A tyrosine in a helix of the ribonuclease VapC marks the site considered here, with aliphatic side chains, a short acidic loop and a glutamate-bearing helix nearby. The binder is a nanobody of 121 residues. Every structure and binding effect described below is computed, and none is measured.

Target sequence: MKPTNDRVFIDTNVLVYLYSGDESAKKAAAISALGNGTACVTTQVLGELAHVLTKKFLLPTINVQAVVREVCDACEVHPVTPELIVAALRLREQYRYGFYDSLIIAGARMTGSAILYSEDMQHGQVIDGALTIQSPFAPAARQRQREYRVKARSAVKKPALRQSRR

Starting nanobody: QVQLVESGGGLVQAGGSLRLSCAASGYTLSNYIMGWFRQAPGKEREGVAAMLPLLGGQLYADSVKGRFTISRDKGKNTVYLQMDSLKPEDTATYYCAAWHLGSRPTPNVQWGQGTQVTVSS

Structure prediction before any mutation:
């Protein structure tokens, strides 16, 4: 046996790859990430997913609704609360991510997740000594092609991108 | 290059059933987000049913829930729409469509040519 009931938090950009038609290695890695523990998301992740599918990929409403429902069936879904927003502001100041990235990180911390899977954050970053941010696609990395954010960078200018990240 | 072809439409009396087929050539449907849509004259096209590739999640428009069922035959690379308890309001041209999410958002959609369903009272 074993006992593994670790939670893993899944960022929006990783979920999009579950439905990829032309990135089979990233799709397989995203599937593996969801299977690496109890998968968790927040309602922010669901909203970002819906926005990306609608605006970037131009899926009709019925298809986007179906994807959101499927993610809800496969993951624990946690609401964004006022307390989460307050926590995100601390994380933004301390780690210098943009606000919406910090809100994702806050969600991962508040769910007790050991790993946050995300393509667009710093692979290997440890938050509060308890949460490790990982790209499921490393080391090949997508890092970046262009941006990196070391924490401090928040440099952030991420364009509307939360939704386009990905 | 990639084609979707619907078939199975026709004239049917209210209360009857039809099964629409959407056959694909040039690619494997199991990797695609699939949908059935319909458009009656003078109306906007509306989504009827959706089916997802990975976990097979399905969703239906409220107007057809309980009466229509989407399904797939992987061996025949075909998606179906079983339509039961048909009503005159279901009269429309029905289309299937497939999306895959790739590096290019927009041209990743394929639409079929449409098949007419007419439900007489």
């Amino acid at each position: 046996m074993k006992p593994t009931n670790d939670r893993v938090f899944i960022d929006t950009n990783v979920l999009v790859y579950l439905y990829s038609g032309d990135e089979s290695a990233k799709k397989a890695a995203a599937i593996s990430a969801l299977g690496n523990g109890t998968a968790c998301v927040t309602t922010q992740v669901l909203g970002e997913l819906a926005h990306v599918l609608t605006k970037k990929f131009l899926l009709p409403t019925i298809n986007v609704q179906a994807v959101v429902r499927e993610v809800c069936d496969a993951c624990e879904v946690h609401p964004v609360t006022p307390e989460l927003i307050v926590a995100a502001l601390r994380l933004r100041e301390q780690y210098r991510y943009g606000f919406y990235d910090s809100l994702i990180i806050a969600g991962a911390r508040m769910t007790g997740s050991a790993i946050l899977y995300s393509e667009d954050m710093q692979h290997g970053q440890v938050i509060d000594g308890a949460l490790t941010i990982q790209s499921p696609f490393a080391p090949a990395a997508r890092q970046r092609q262009r941006e990196y954010r070391v924490k401090a960078r928040s440099a952030v200018k991420k364009p509307a991108l939360r939704q386009s990240r990905r | 290059q990639v084609q979707l072809v619907e078939s199975g439409g026709g004239l049917v009396q209210a209360g009857g059933s039809l099964r629409l087929s959407c056959a694909a050539s040039g690619y494997t449907l199991s990797n695609y987000i699939m949908g059935w849509f319909r458009q009656a004259p003078g109306k906007e096209r509306e989504g009827v049913a959706a089916m997802l590739p990975l976990l097979g999640g399905q969703l239906y428009a409220d107007s057809v829930k309980g009466r229509f069922t989407i399904s797939r035959d992987k061996g025949k690379n075909t998606v179906y729409l079983q339509m039961d308890s048909l009503k005159p309001e279901d009269t429309a041209t029905y289309y299937c469509a497939a999306w895959h999410l790739g590096s290019r958002p927009t041209p990743n959609v394929q639409w079929g040519q449409g098949t007419q369903v007419t439900v007489s009272s």

Numbering runs sequentially along each chain, without an antibody scheme. At the outset, the nanobody's CDR3 lies against that tyrosine, Tyr19, and the target's Phe57, while CDR2 follows the helix carrying Ala66 and Glu70. Each variant is made from the template, the best design so far, and compared with it.

The P53V/L101I variant is predicted to fall far short of the template. Pro53 in CDR2 and Leu101 in CDR3 both rest against the target's Tyr19, and Leu101 also reaches its Leu53 and Phe57. Beta-branched replacements may distort these loops, but no reliable arrangement of the complex emerges to show how.

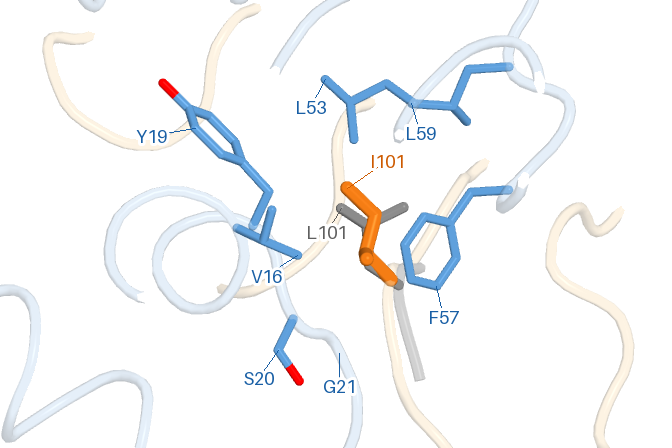
L101I beside target Tyr19, Leu53 and Phe57, with the old side chain gray, the new one orange and the target's residues blue. These views use one predicted model apiece and draw its polar contacts as dashes; the text follows the consensus of the predictions, so the two can differ.

The predicted effect of L54P/L55R/L59R is much weaker binding. These CDR2 leucines cover the target's Leu18 and Ile31, its Glu70, and its Gln65, Ala66 and Arg69, respectively. The variant has no dependable placement. Proline could strain the loop, and arginine at 59 could repel the target's Arg69.

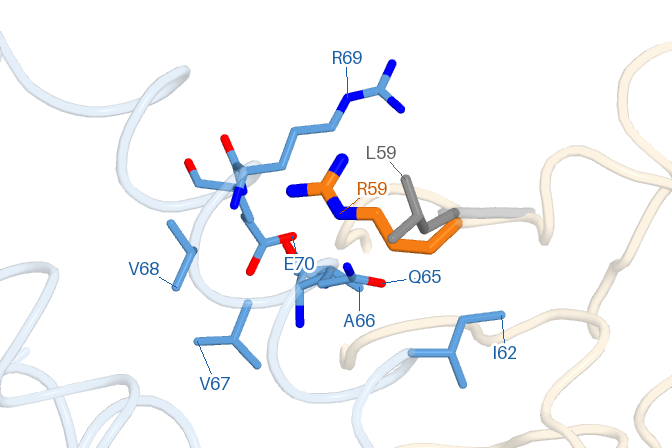
L59R overlaid on the template's pose, near target Gln65, Ala66 and Arg69.

All told, G56R/G102F is expected to bind far more weakly. The nanobody's Gly56 hydrogen-bonds through its backbone to the target's Glu70, while its Gly102 only grazes Asp22 and Phe57. The binding mode becomes uncertain, perhaps because one of these loops needs the space or flexibility that glycine affords.

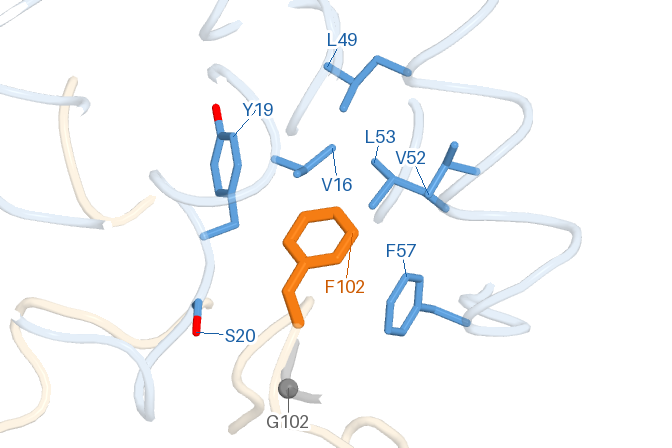
G102F among target Tyr19, Val52, Leu53 and Phe57.

H100N/P105F/P107T outperforms the template in the prediction. Neither CDR3 proline makes a lasting contact, whereas Phe105 lies against the target's Val52, Lys56 and Phe57, and Thr107 hydrogen-bonds to the Phe57 backbone. Asn100 keeps the histidine's contact with the target's Gly21. The added nonpolar surface and polar link plausibly outweigh a lost bond from the nanobody's Leu101 to Ser20. All three mutations pass into the template.

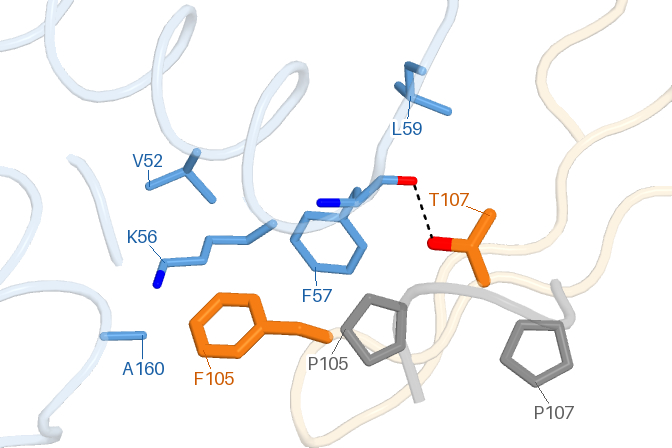
P105F/P107T with target Val52, Lys56 and Phe57.

With A50H/G56K/T106L, modelled binding becomes much weaker. The nanobody's Ala50 sits against the target's Ile62, where a histidine ring may be crowded. Its Gly56 and Thr106 only brush Glu70 and Phe57, respectively. With no trustworthy model of the complex, the cause remains open.

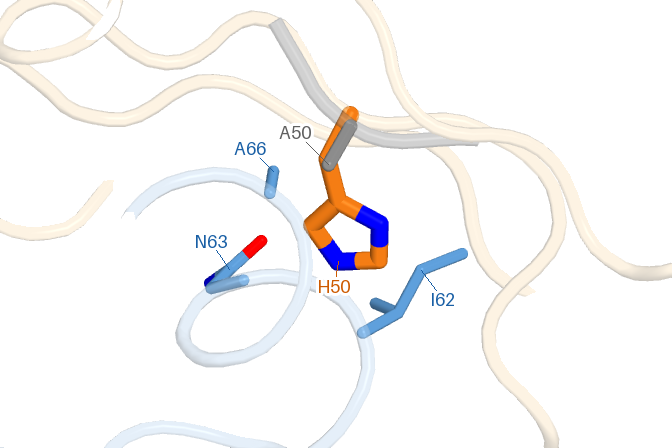
A50H superimposed on the template's pose, beside target Ile62, Asn63 and Ala66.

Overall, L55S/F105M is predicted to bind much more weakly. Ser55 in CDR2 trades nonpolar contact with the target's Glu70 for a hydrogen bond, and the nanobody's Gly57 loses its own bond to that glutamate. Met105 retains the target's Lys56 and Phe57 but not Val52. Reduced burial in both loops is a reasonable explanation.

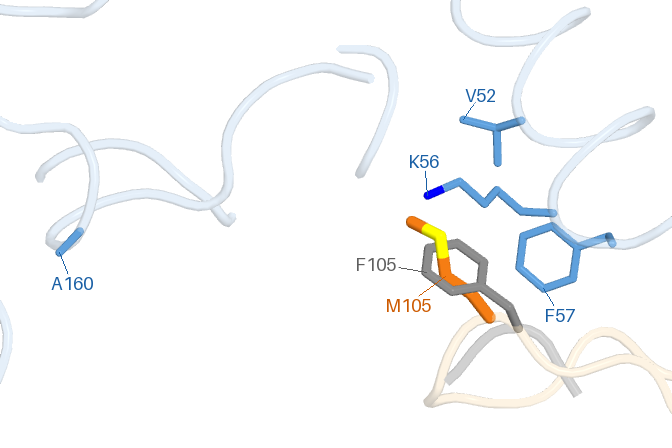
F105M against target Val52, Lys56 and Phe57.

N31D/G102L is computed to underperform the template. Asn31 in CDR1 hydrogen-bonds to the target's Lys27, but aspartate, despite its complementary charge, scarcely reaches the lysine. Leu102 in CDR3 merely skims the target's Asp22. A new salt bridge from the nanobody's Arg104 to Asp120 apparently does not compensate.

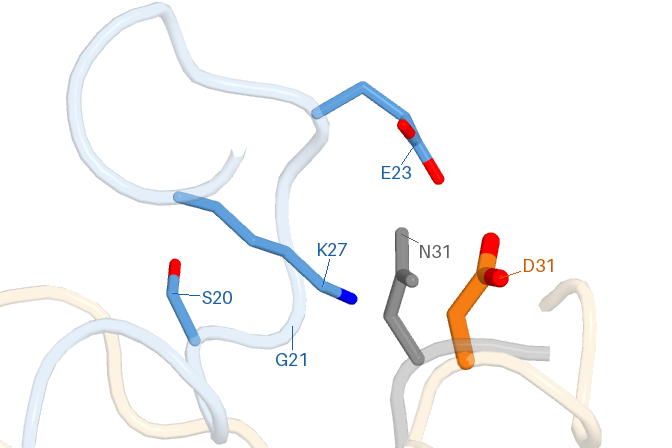
N31D near target Ser20, Gly21 and Lys27.

The expected effect of L52Y/G56Y/N100R is a steep fall in binding. The nanobody's Leu52 fits among the target's Tyr19, Ala66, Val67 and Glu70, its Gly56 lies near Glu70, and its Asn100 meets Gly21. All three replacements are larger, so crowding is plausible, though the complex cannot be placed with any assurance.

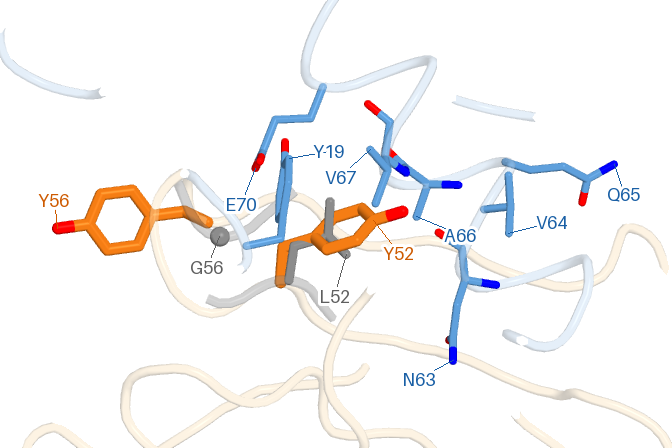
L52Y/G56Y set onto the template's pose, with target Tyr19, Ala66, Val67 and Glu70.

Taken together, L55Y/L59F is predicted to bind more strongly. In CDR2, Tyr55 takes over the contact with the target's Glu70, and Phe59 lies along its Gln65, Ala66 and Arg69. No new partners appear, but flat rings may cover the helix and the aliphatic stems of its polar residues better than leucines do. Both mutations are kept.

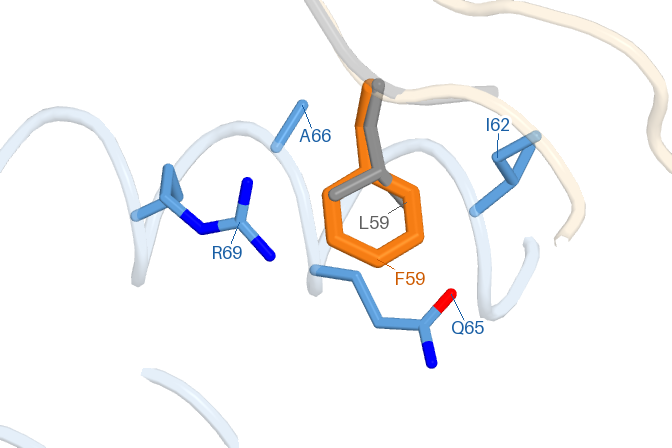
L59F alongside target Ile62, Gln65, Ala66 and Arg69.

Y55V/T106S/T107D ranks far below the template in predicted binding. Val55 still meets the target's Glu70, with a smaller surface. In CDR3, Ser106 and Asp107 make no lasting contact, so the threonine's bond to the target's Phe57 backbone disappears. Leu101 also loses its backbone bond to the target's Gly21, suggesting a loosened loop.

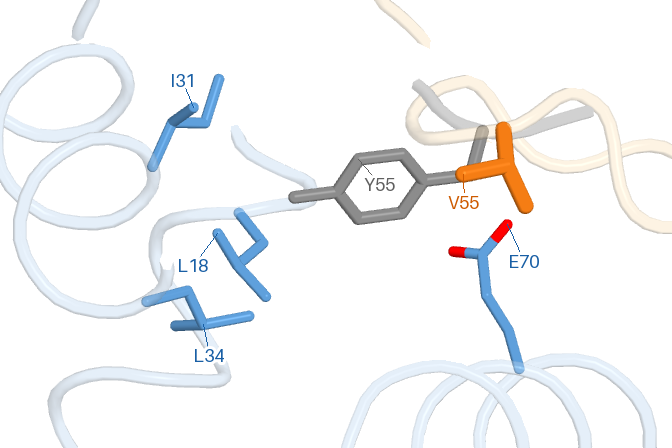
Y55V with target Leu18, Ile31, Leu34 and Glu70.

Under Y55R/F59Y/F105W, binding is expected to weaken. The nanobody's Arg55 touches the target's Glu70 and Ala74 without forming a salt bridge, Tyr59 keeps the phenylalanine's partners, and Trp105 extends to the target's Leu161. Asn31 in CDR1 loses its bond to Lys27, but otherwise the contacts do little to explain the decline.

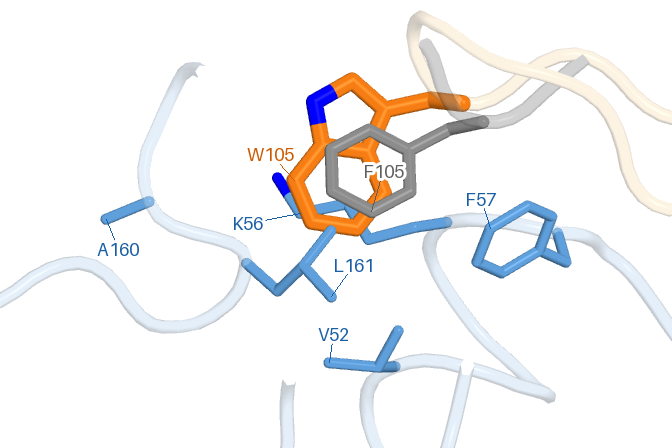
F105W beside target Val52, Lys56, Phe57 and Leu161.

All told, Y55M/G56S/L101E is predicted to bind far more weakly. Two mutations alter the CDR2 turn at the target's Glu70. The third puts a carboxylate where leucine meets the target's Tyr19, Phe57 and Leu59. Burying that charge would be costly, although no credible binding mode is available to confirm this.

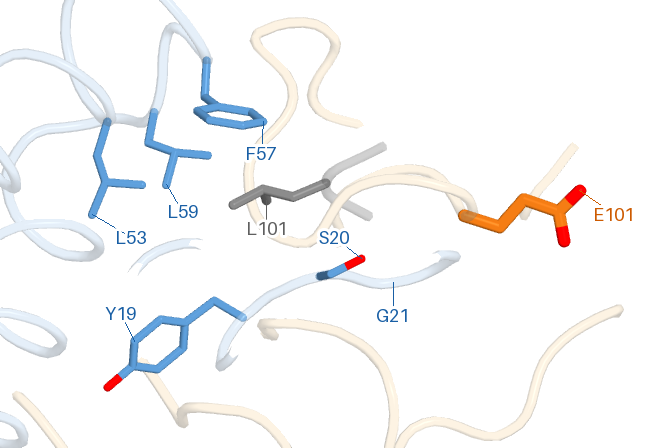
L101E laid over the template's pose, among target Tyr19, Leu53, Phe57 and Leu59.

L52A surpasses the template in computed binding. The CDR2 alanine still touches the target's Ala66, Val67 and Glu70, while the nanobody's Ile33 gains Tyr19 and Val67 and its Pro53 gains Tyr19. The smaller side chain probably lets its neighbours settle closer, despite a lost bond from the nanobody's Gly57 to Glu70. This lone mutation earns the credit and joins the template.

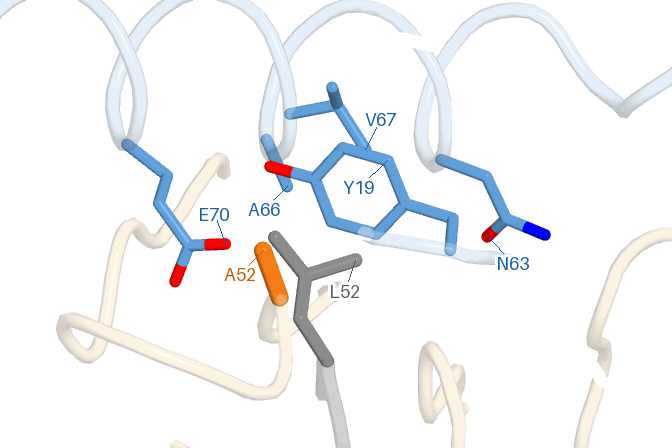
L52A facing target Tyr19, Ala66, Val67 and Glu70.

The modelled effect of Y55K/L101H/T107I is weaker binding. The nanobody's Lys55 gives up the tyrosine's contact with the target's Leu34. His101 gains a bond to the target's Val16 backbone but leaves its Leu53 and Leu59. Ile107 touches the target's Phe57 yet has no hydroxyl to bond with it. Lost nonpolar contact may outweigh the gains.

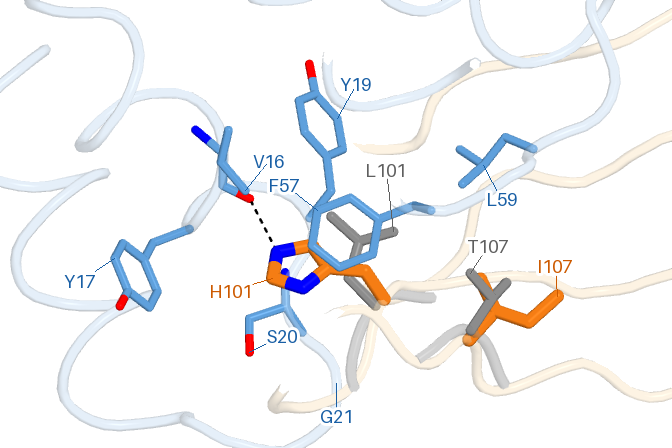
L101H/T107I near target Val16, Tyr19, Phe57 and Leu59.

On balance, F59L/L101V/F105P is expected to bind much more weakly. Leucine at the nanobody's position 59 keeps the same partners. Val101 preserves the backbone bonds to the target's Tyr19 and Gly21 but falls short of its Leu53 and Leu59, and Pro105 abandons Lys56 and Phe57. The thinner cover over this hydrophobic patch probably matters.

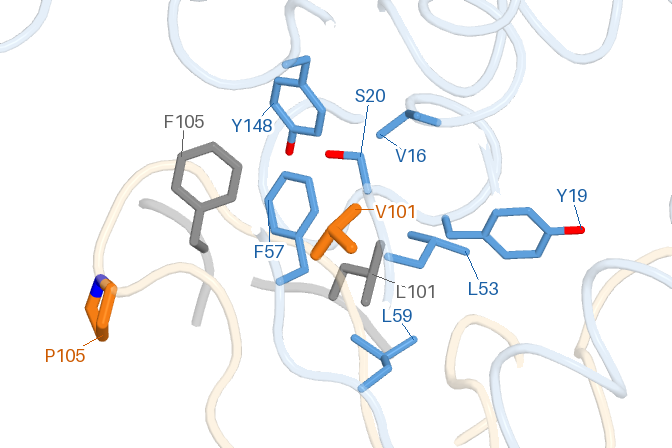
L101V/F105P with target Tyr19, Leu53, Phe57 and Leu59.

G57T/N100D/T107D is predicted to roughly match the template. Thr57 in CDR2 turns a glancing contact into hydrogen bonds with the target's Glu70 and Asp73, and Asp100 bonds to its Gly21 backbone. The nanobody's residue 107 loses its bond to Phe57, and Leu101 its bond to Gly21. These changes may cancel, and the template stays.

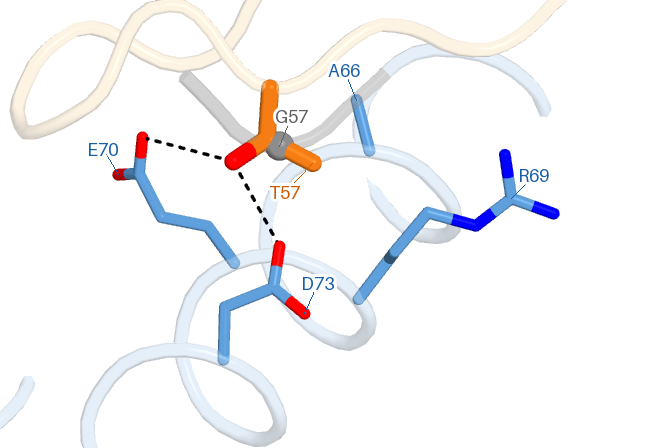
G57T beside target Arg69, Glu70 and Asp73.

With A50G/G57S, computed binding gets neither appreciably stronger nor weaker. In CDR2, Gly50 largely withdraws from the target's Ile62, while Ser57 meets its Arg69 and Glu70 and bonds to Asp73. The nanobody's Gly56 loses its bond to Glu70, so this too looks like an even exchange.

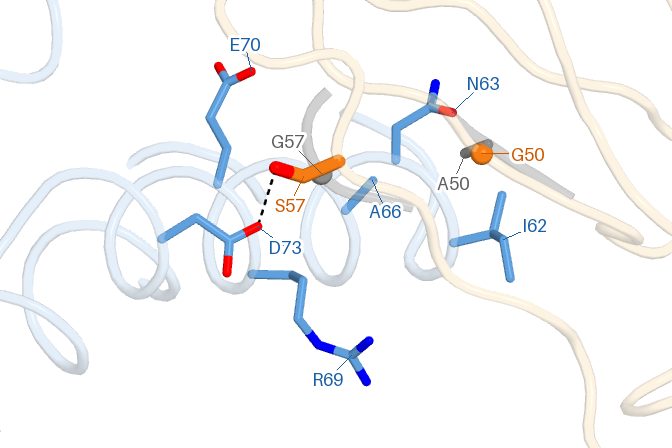
A50G/G57S along target Ile62, Arg69, Glu70 and Asp73.

Overall, A50T/L54I/G102E is expected to bind about as well as the template. The nanobody's Thr50 adds a hydrogen bond to the target's Asn63, and Ile54 extends from Leu18 to Tyr19 and Ile31. Glu102 in CDR3, however, brings negative charge close to the target's Asp22, which may offset those gains. The mutations are not retained.

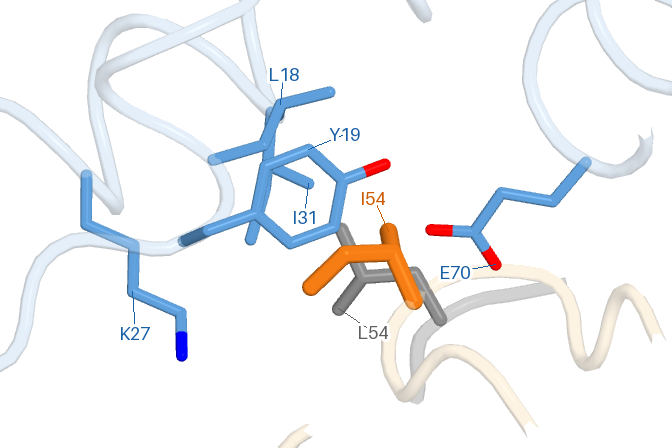
L54I among target Leu18, Tyr19 and Ile31.

The best design carries L52A/L55Y/L59F/H100N/P105F/P107T. It is predicted to bind far better than the starting nanobody, with a confidently modelled interface.

Final nanobody: QVQLVESGGGLVQAGGSLRLSCAASGYTLSNYIMGWFRQAPGKEREGVAAMAPLYGGQFYADSVKGRFTISRDKGKNTVYLQMDSLKPEDTATYYCAAWNLGSRFTTNVQWGQGTQVTVSS

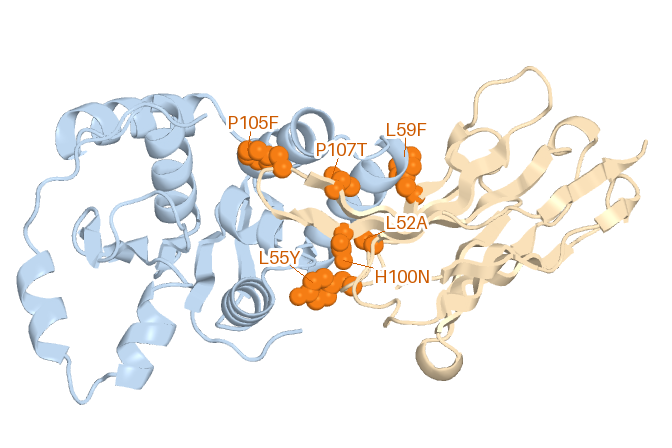
The whole final complex, with the target pale blue, the nanobody pale orange and side chains that differ from the start as orange spheres.

The predictions favor nonpolar cover over the target's Tyr19 and Phe57. Leucine at nanobody position 101 spans both and bonds through its backbone to Tyr19 and Gly21, and every variant replacing it fares worse. Phenylalanine at 105 covers the target's Lys56 and Phe57, while threonine at 107 adds a hydrogen bond that appears useful but not essential. The nanobody's Ile33, Phe37, Pro53 and Trp99 supply further nonpolar contact throughout.

Along the target's Glu70 helix, the predictions favor a small residue at nanobody position 52, tyrosine at 55 and phenylalanine at 59, with the backbone of residues 54 to 56 hydrogen-bonding to the glutamate. Small polar residues appear tolerated at 50 and 57. The changes to avoid are bulk at 50 or 52, charge at 101 and any replacement of Gly56, each of which accompanies the loss of a defined binding mode, though always alongside other mutations. Only L52A is tested alone, so the preference for a small side chain there is the firmest.